A methionine on one of the target's helices offers a flexible, oily side chain amid the charges of an arginine and nearby aspartates. It belongs to the hybrid cluster protein-associated redox disulfide domain protein of Phaeobacter, shown here as what may be a single domain.

Target sequence: MPPPKLDDPDLPLDILMTTWPETVRVFMDHDMLCVGCMVSPFHSVSEACAEYHLDEEVFRAALADAVELARQNRG

The starting design, a helical minibinder of 71 residues: PSMSPEEFRSYKRFLKTILRVMKEEADDDKEAIEYVIQLLEENEDSDDDYEVVERAEEVIEKFMEKRRKRQ

The predicted pose of the binder on its target:
Amino acid sequence: MPPPKLDDPDLPLDILMTTWPETVRVFMDHDMLCVGCMVSPFHSVSEACAEYHLDEEVFRAALADAVELARQNRG
Amino acid sequence: PSMSPEEFRSYKRFLKTILRVMKEEADDDKEAIEYVIQLLEENEDSDDDYEVVERAEEVIEKFMEKRRKRQ
Repeated sequence: MPPPKLDDPDLPLDILMTTWPETVRVFMDHDMLCVGCMVSPFHSVSEACAEYHLDEEVFRAALADAVELARQNRG
Repeated sequence: PSMSPEEFRSYKRFLKTILRVMKEEADDDKEAIEYVIQLLEENEDSDDDYEVVERAEEVIEKFMEKRRKRQ
């Protein structure tokens, strides 16, 4: 089984956020974690971006930046 | 009941992940967040702990309201 990849188009959000907890802040910054408006843990990034009318490429870049920053802080 | 038992356990895990990140960012909510994480951990195997889930959601909502006001 290959490890999860951040850019996997089918990765569920619960796995994405569990694997890279640093991405949770990106979702908070886009107000996607409020009760009543919370993204589904079973959706993909693509589905979340469609629901919130976000540019998927831009949003994925924000996720990648958060992961890279976290990597630098460890190293 | 909108969720299967499997979905409900996954949702609790999802809430716990979010709360752990919020705890790292929190200043005056940290104790309330930690308490609700502890409740989720103690009830990890339960399929009917709706009160714990509601409390976790309430803590998340209050944190997000406070976070928006800081902006």

All structures and judgments of binding here come from prediction, and none has been measured.

That methionine, Met28, meets the binder's Met22, Phe63, Met64 and Arg67. The binder's first helix runs from target Phe42 and Pro41 past Met17 to Arg25, while its third helix covers target Val35 and Met38. Salt bridges join binder Arg13, Glu25, Arg67 and Arg68 to target Asp14, Arg25, Asp29 and Asp31, respectively. Each mutant is made from, and compared with, the best design so far.

The first mutant combines E61Y and R68H in the third helix and is predicted to be harmless. Tyrosine rests against target Val35 as the glutamate does, while histidine gives up the salt bridge and only grazes target Asp31. Binder Ser10 and Glu57 also lose some packing. With no net gain, the starting design stays.

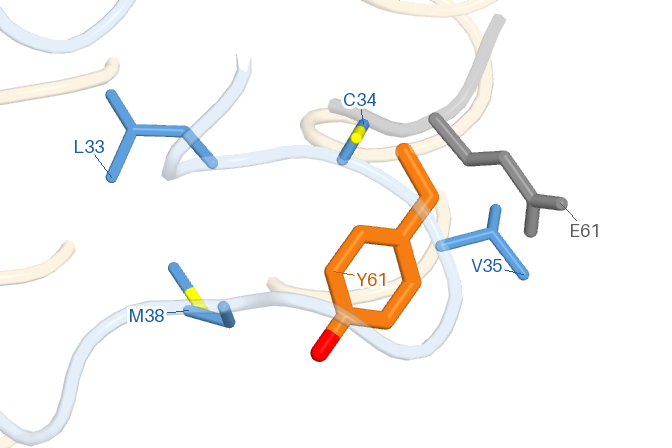
E61Y is shown with the old side chain in gray, the new one in orange, and target Leu33, Cys34, Val35 and Met38 in blue. These views use one predicted model apiece and draw its polar contacts as dashes; the text goes by what most predictions agree on, which may be fewer bonds.

The swap E24M, in the first helix, is predicted to be neutral. The glutamate only brushes target Arg25, and methionine finds no lasting partner, so this position seems to lie outside the working interface. The swap is not kept.

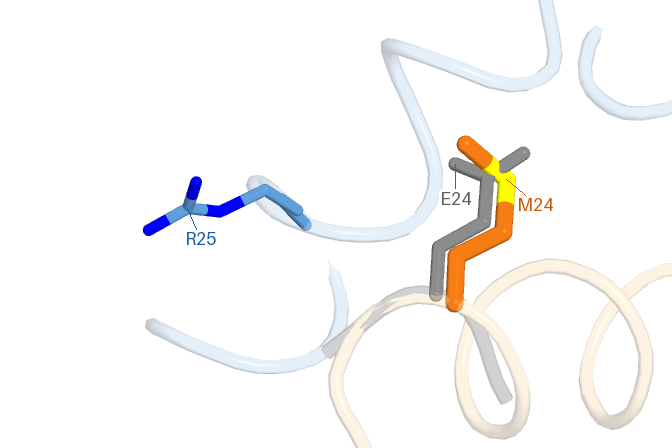
E24M is shown beside target Arg25.

Together, R13I and R67A are predicted to be harmful. The salt bridges to target Asp14 and Asp29 disappear, alanine cannot reach target Met28, and binder Ser10 loses its hydrogen bond to Asp14. Both swaps remove plausible sources of attraction, so the cost cannot be assigned to either alone.

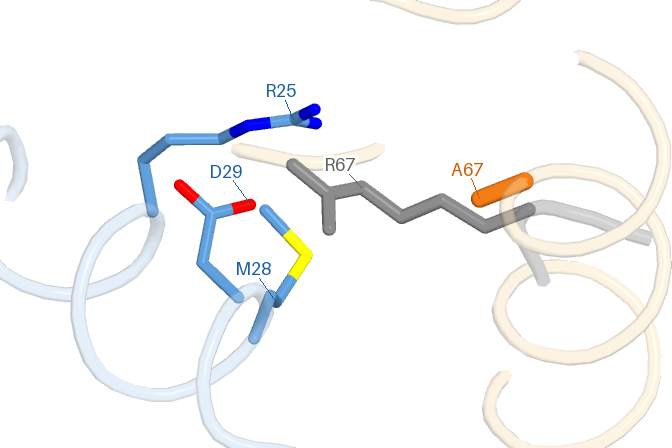
R67A is shown with target Arg25, Met28 and Asp29.

For E7Q with K16R, the prediction is a harmless change. Glutamine has nearly the shape of glutamate and lies against target Phe42 in its place. Neither lysine nor arginine at binder position 16 holds a contact with the target. The starting design remains the best so far.

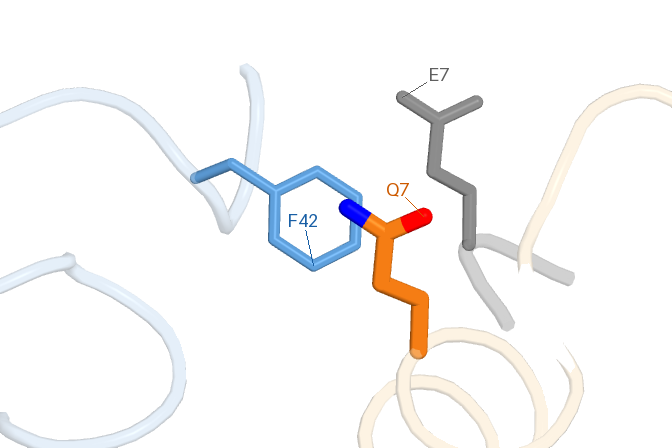
E7Q is shown next to target Phe42.

A mutant carrying E61W and R68H is predicted to be neutral and is set aside. Tryptophan keeps the contact with target Val35, and histidine replaces the salt bridge to target Asp31 with a hydrogen bond and packing. Binder position 61 apparently has room for a large ring, though the pair brings no advantage.

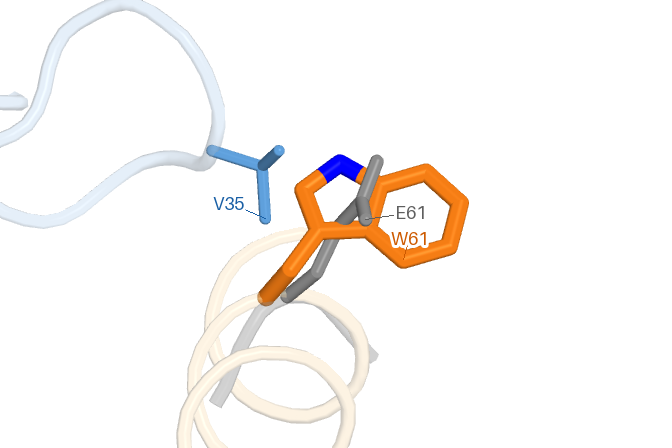
E61W is shown beside target Val35.

On its own, F14Y is predicted to be helpful. The ring, in the middle of the first helix, still lies against target Asp14, Met17 and Pro41 but leaves Met38. Elsewhere, binder Thr17 gains packing against target Thr18 and Pro21, and binder Ile60 against target Val35, while binder Leu15 and Phe63 lose contacts. The new hydroxyl shows no hydrogen bond to the target, so the benefit may come from a small shift in how the helices sit. Tyr14 is carried forward.

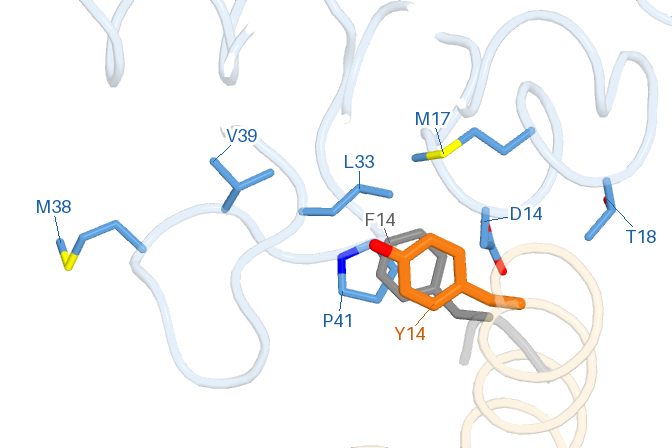
F14Y is shown among target residues including Asp14, Met17, Met38 and Pro41.

Pairing E7Q with R67F is predicted to be helpful, and both swaps are kept. Binder Gln7 stays against target Phe42. Binder Arg67 bridges to target Asp29 and hydrogen-bonds to the Met28 backbone, but it also brings its positive charge close to target Arg25. Phenylalanine packs against all of these without that repulsion, and binder Phe63 regains Met28. Since E7Q is neutral in its earlier pairing, the ring is the likelier source of the gain.

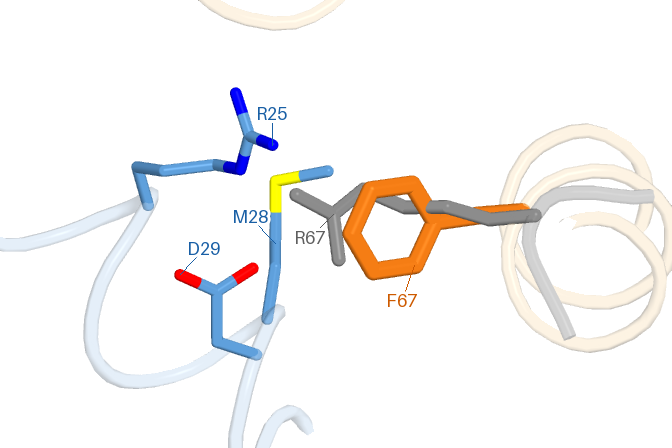
R67F is shown with target Arg25, Met28 and Asp29.

The swaps I18L and E57L are predicted to be harmless. Binder Leu18 keeps target Val24 but loses Leu33, and binder Leu57 leaves target Val35 and scarcely reaches Met38. New packing, including binder Met64 against target Leu33 and Cys34, may offset these losses. Neither swap is adopted.

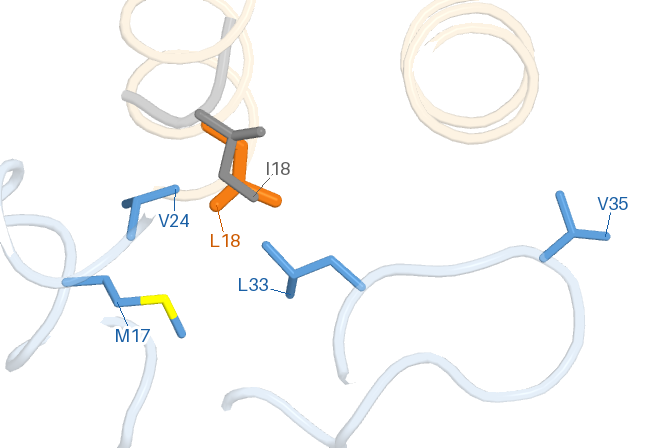
I18L is shown among target Met17, Val24, Leu33 and Val35.

With E25V and F67L, the predicted effect is harmful. Valine cannot form the glutamate's salt bridge to target Arg25, and leucine only skims target Met28, where the ring spans Arg25, Met28 and Asp29. Both swaps loosen the same patch, and either could be responsible.

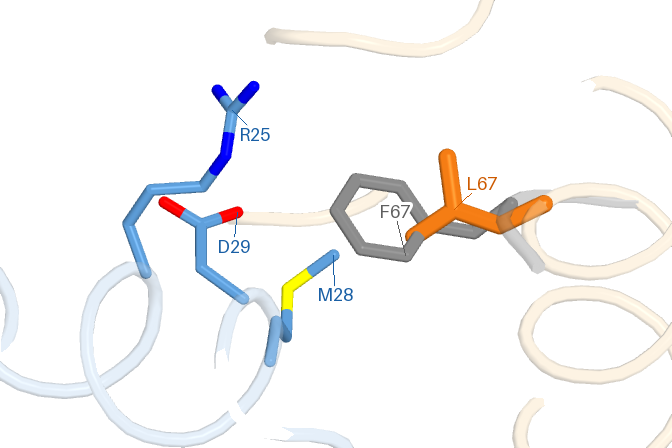
F67L is shown with target Arg25, Met28 and Asp29.

The combination of T17I and E25Q is predicted to be very harmful. Binder Thr17 sits against target Thr18 and Pro21, whereas the larger, nonpolar isoleucine trades Pro21 for target Met17. Binder Gln25 loses the salt bridge to target Arg25. Fresh contacts from binder Tyr14 and Ile60 to target Met38 suggest a shifted fit, but they do not rescue the mutant.

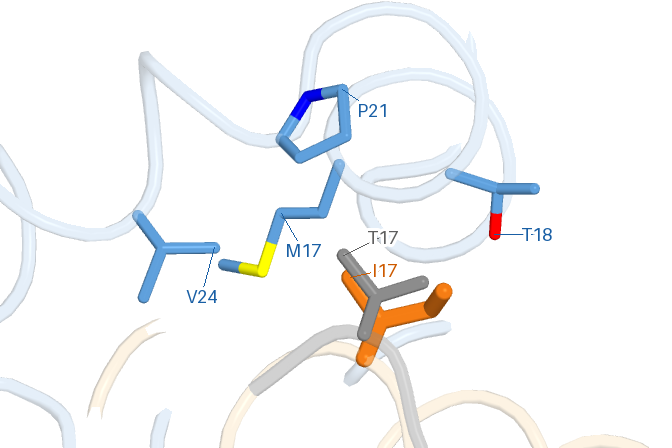
T17I is shown among target Met17, Thr18, Pro21 and Val24.

When E25Q comes with E57Q, the result is predicted to be neutral, and the best design so far stands. The bridge to target Arg25 is again lost, while binder Gln57 keeps its packing against target Val35 and adds a hydrogen bond to that residue's backbone. Unless this bond compensates, the bridge is dispensable, which points to T17I as the main problem in the previous mutant.

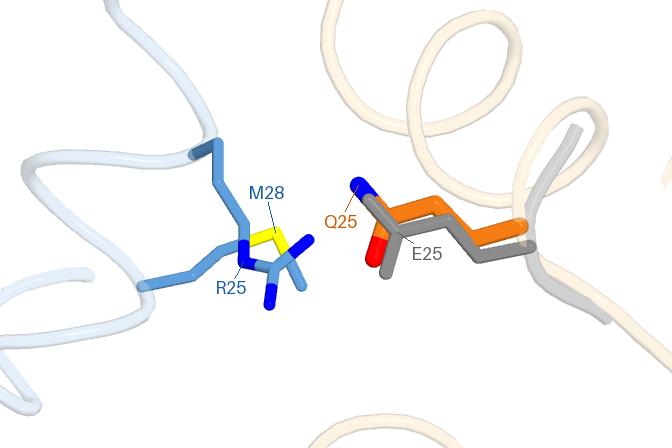
E25Q is shown beside target Arg25 and Met28.

Introducing L15M and R68E is predicted to be harmful. Binder position 15 loses only a glancing contact with target Val35. At binder position 68, a salt bridge to target Asp31 becomes a close approach of negative charges. Repulsion is a reasonable explanation, since the mutants with a largely uncharged histidine here are tolerated, although L15M may contribute.

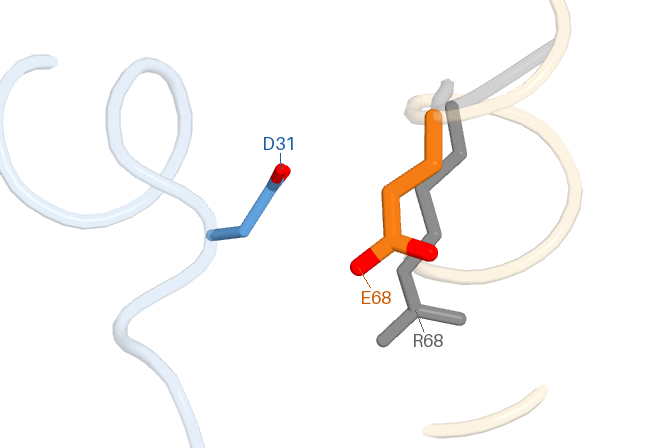
R68E is shown next to target Asp31.

The mutant bearing Y14M and D49A is predicted to be helpful and becomes the best design so far. Binder Met14 keeps the tyrosine's contacts with target Asp14, Met17 and Pro41, and binder Ile18 now reaches Met17 too. A flexible chain may fit this surface more closely than a rigid ring. Binder position 49 lies in a loop with no stable target contact before or after, but an indirect effect cannot be excluded.

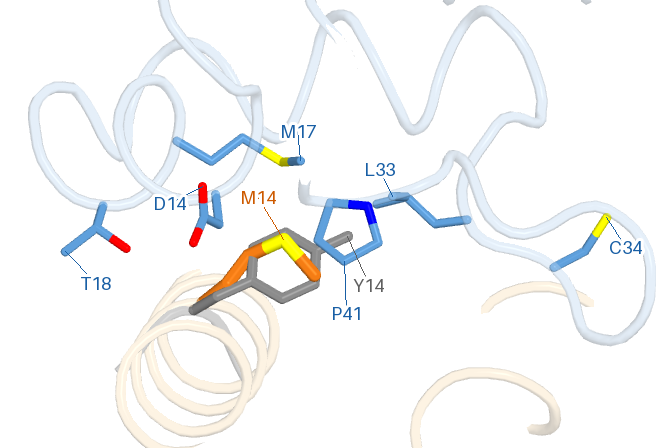
Y14M is shown among target residues including Asp14, Met17 and Pro41.

M22F together with Q71D is predicted to be harmful. Binder Phe22 retains target Met28 and adds Leu33, but binder Phe63 loses its hold on Met28, perhaps crowded out by the new ring. At the binder's end, Asp71 drops the glutamine's faint contact with target Arg25. The two effects cannot be separated.

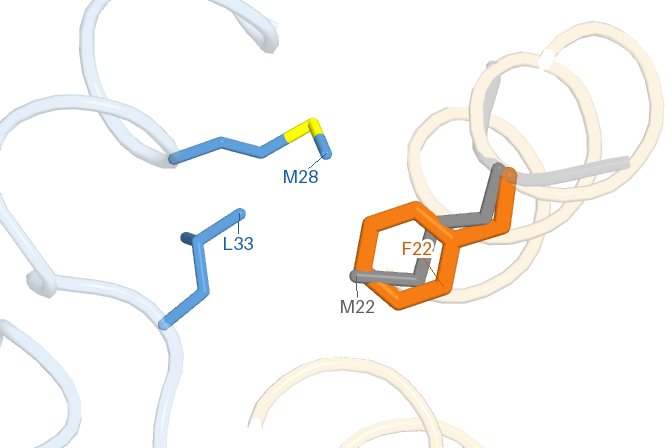
M22F is shown with target Met28 and Leu33.

For the adjacent swaps I60F and E61L, the prediction is strongly harmful. Binder Ile60 only grazes target Leu33 and Met38, whereas phenylalanine presses on both and on Val35. Binder Leu61 keeps Val35 but loses the glutamate's hydrogen bond to its backbone and the packing against target Cys34. Excess bulk, the missing bond or both may be at fault.

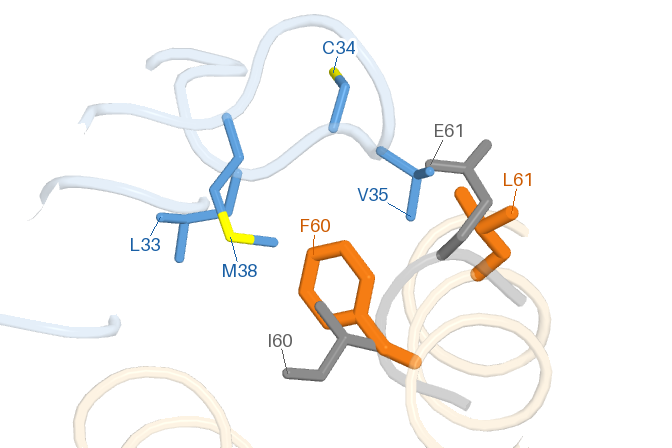
I60F and E61L are shown with target Leu33, Cys34, Val35 and Met38.

Q7R combined with I60H is predicted to be very harmful. Binder Arg7 still lies against target Phe42, and binder His60 gains a hydrogen bond to the backbone of target Leu33 and packing against Met38. Some other contacts form, but binder Met3, Thr17 and Ile18 lose target Phe42, Pro21 and Met17, respectively. The local gains may come at the price of displacing the first helix.

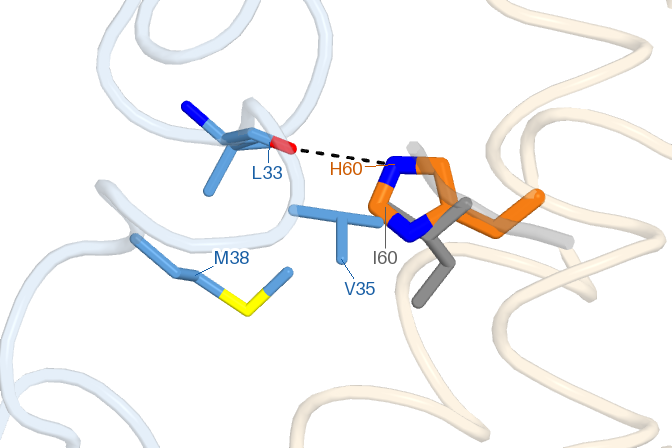
I60H is shown beside target Leu33, Val35 and Met38.

The single swap M64Y is predicted to be harmful. Tyrosine keeps the methionine's packing against target Met28 and Leu33, extends it to Asp31 and Cys34, and forms hydrogen bonds to Asp31 and the Met28 backbone. These richer contacts do not explain the result, though burying polar groups can cost more than their bonds repay.

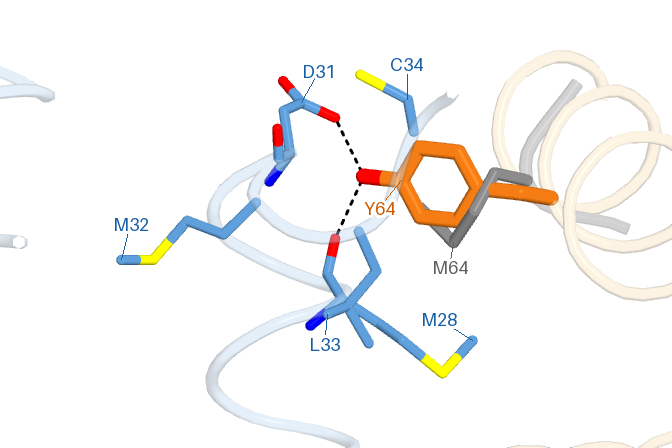
M64Y is shown among target Met28, Asp31, Met32, Leu33 and Cys34.

A mutant with I60V and F67A is predicted to be severely harmful. Binder Val60 settles against target Leu33, but binder Ala67 abandons the ring's contacts with target Arg25 and Met28. Uncovering that patch is the more evident loss, although the valine is not tested alone.

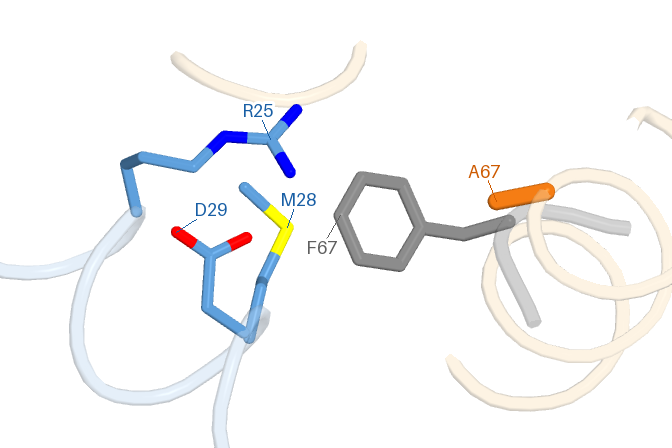
F67A is shown with target Arg25, Met28 and Asp29.

The pair M3K and F67N is predicted to be very harmful. In the binder's opening loop, lysine gives up the methionine's contact with target Phe42. In the third helix, the small, polar asparagine leaves target Met28 and hardly reaches Arg25. Nonpolar packing is lost at both ends of the interface, and both losses may count.

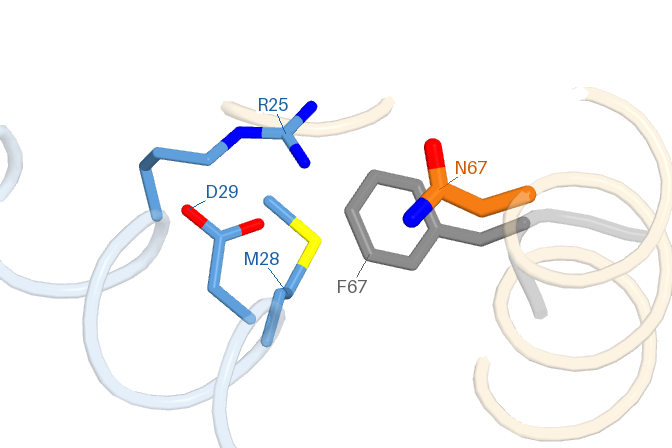
F67N is shown beside target Arg25, Met28 and Asp29.

The best design overall carries E7Q, F14M (by way of tyrosine), D49A and R67F. It is predicted to be far better than the start, with a confidently modelled interface.

Final sequence: PSMSPEQFRSYKRMLKTILRVMKEEADDDKEAIEYVIQLLEENEDSDDAYEVVERAEEVIEKFMEKFRKRQ

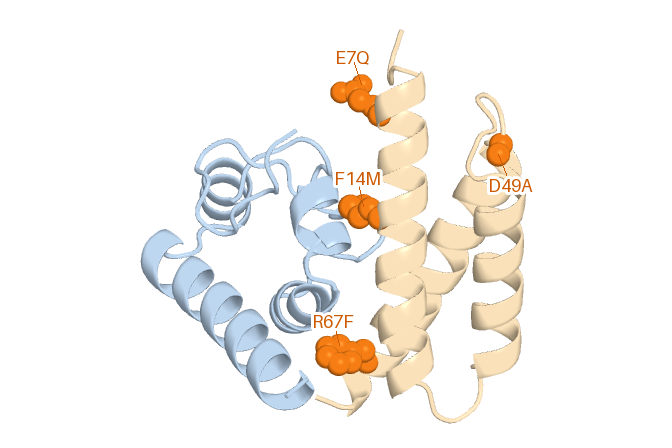
The whole final complex is shown with the target in pale blue, the binder in pale orange, and the side chains that differ from the start as orange spheres.

The predictions favor a binder that surrounds target Met28 with nonpolar side chains: Met22, Phe63, Met64 and a phenylalanine at position 67 that also lies against target Arg25. Along the first helix, they favor a flexible methionine at 14 against target Asp14, Met17 and Pro41, a small threonine at 17 against target Thr18 and Pro21, and aliphatic residues at 18 and 21 over target Val24. Binder Met3, Gln7 and Tyr11 cover target Phe42 and Pro41. Polar contacts complete the surface, with binder Ser10 meeting target Asp14, binder Glu61 the backbone of target Val35, and binder Arg68 target Asp31. The bridge from binder Glu25 to target Arg25 appears more negotiable.

The predictions disfavor tyrosine at binder position 64. With less certainty, because the swaps come in pairs, they also disfavor leucine, alanine or asparagine at 67, isoleucine at 17, rings at 22 or 60, and a negative charge facing target Asp31. On this surface, modelled binding seems to depend more on side chains of suitable size and charge than on added contacts.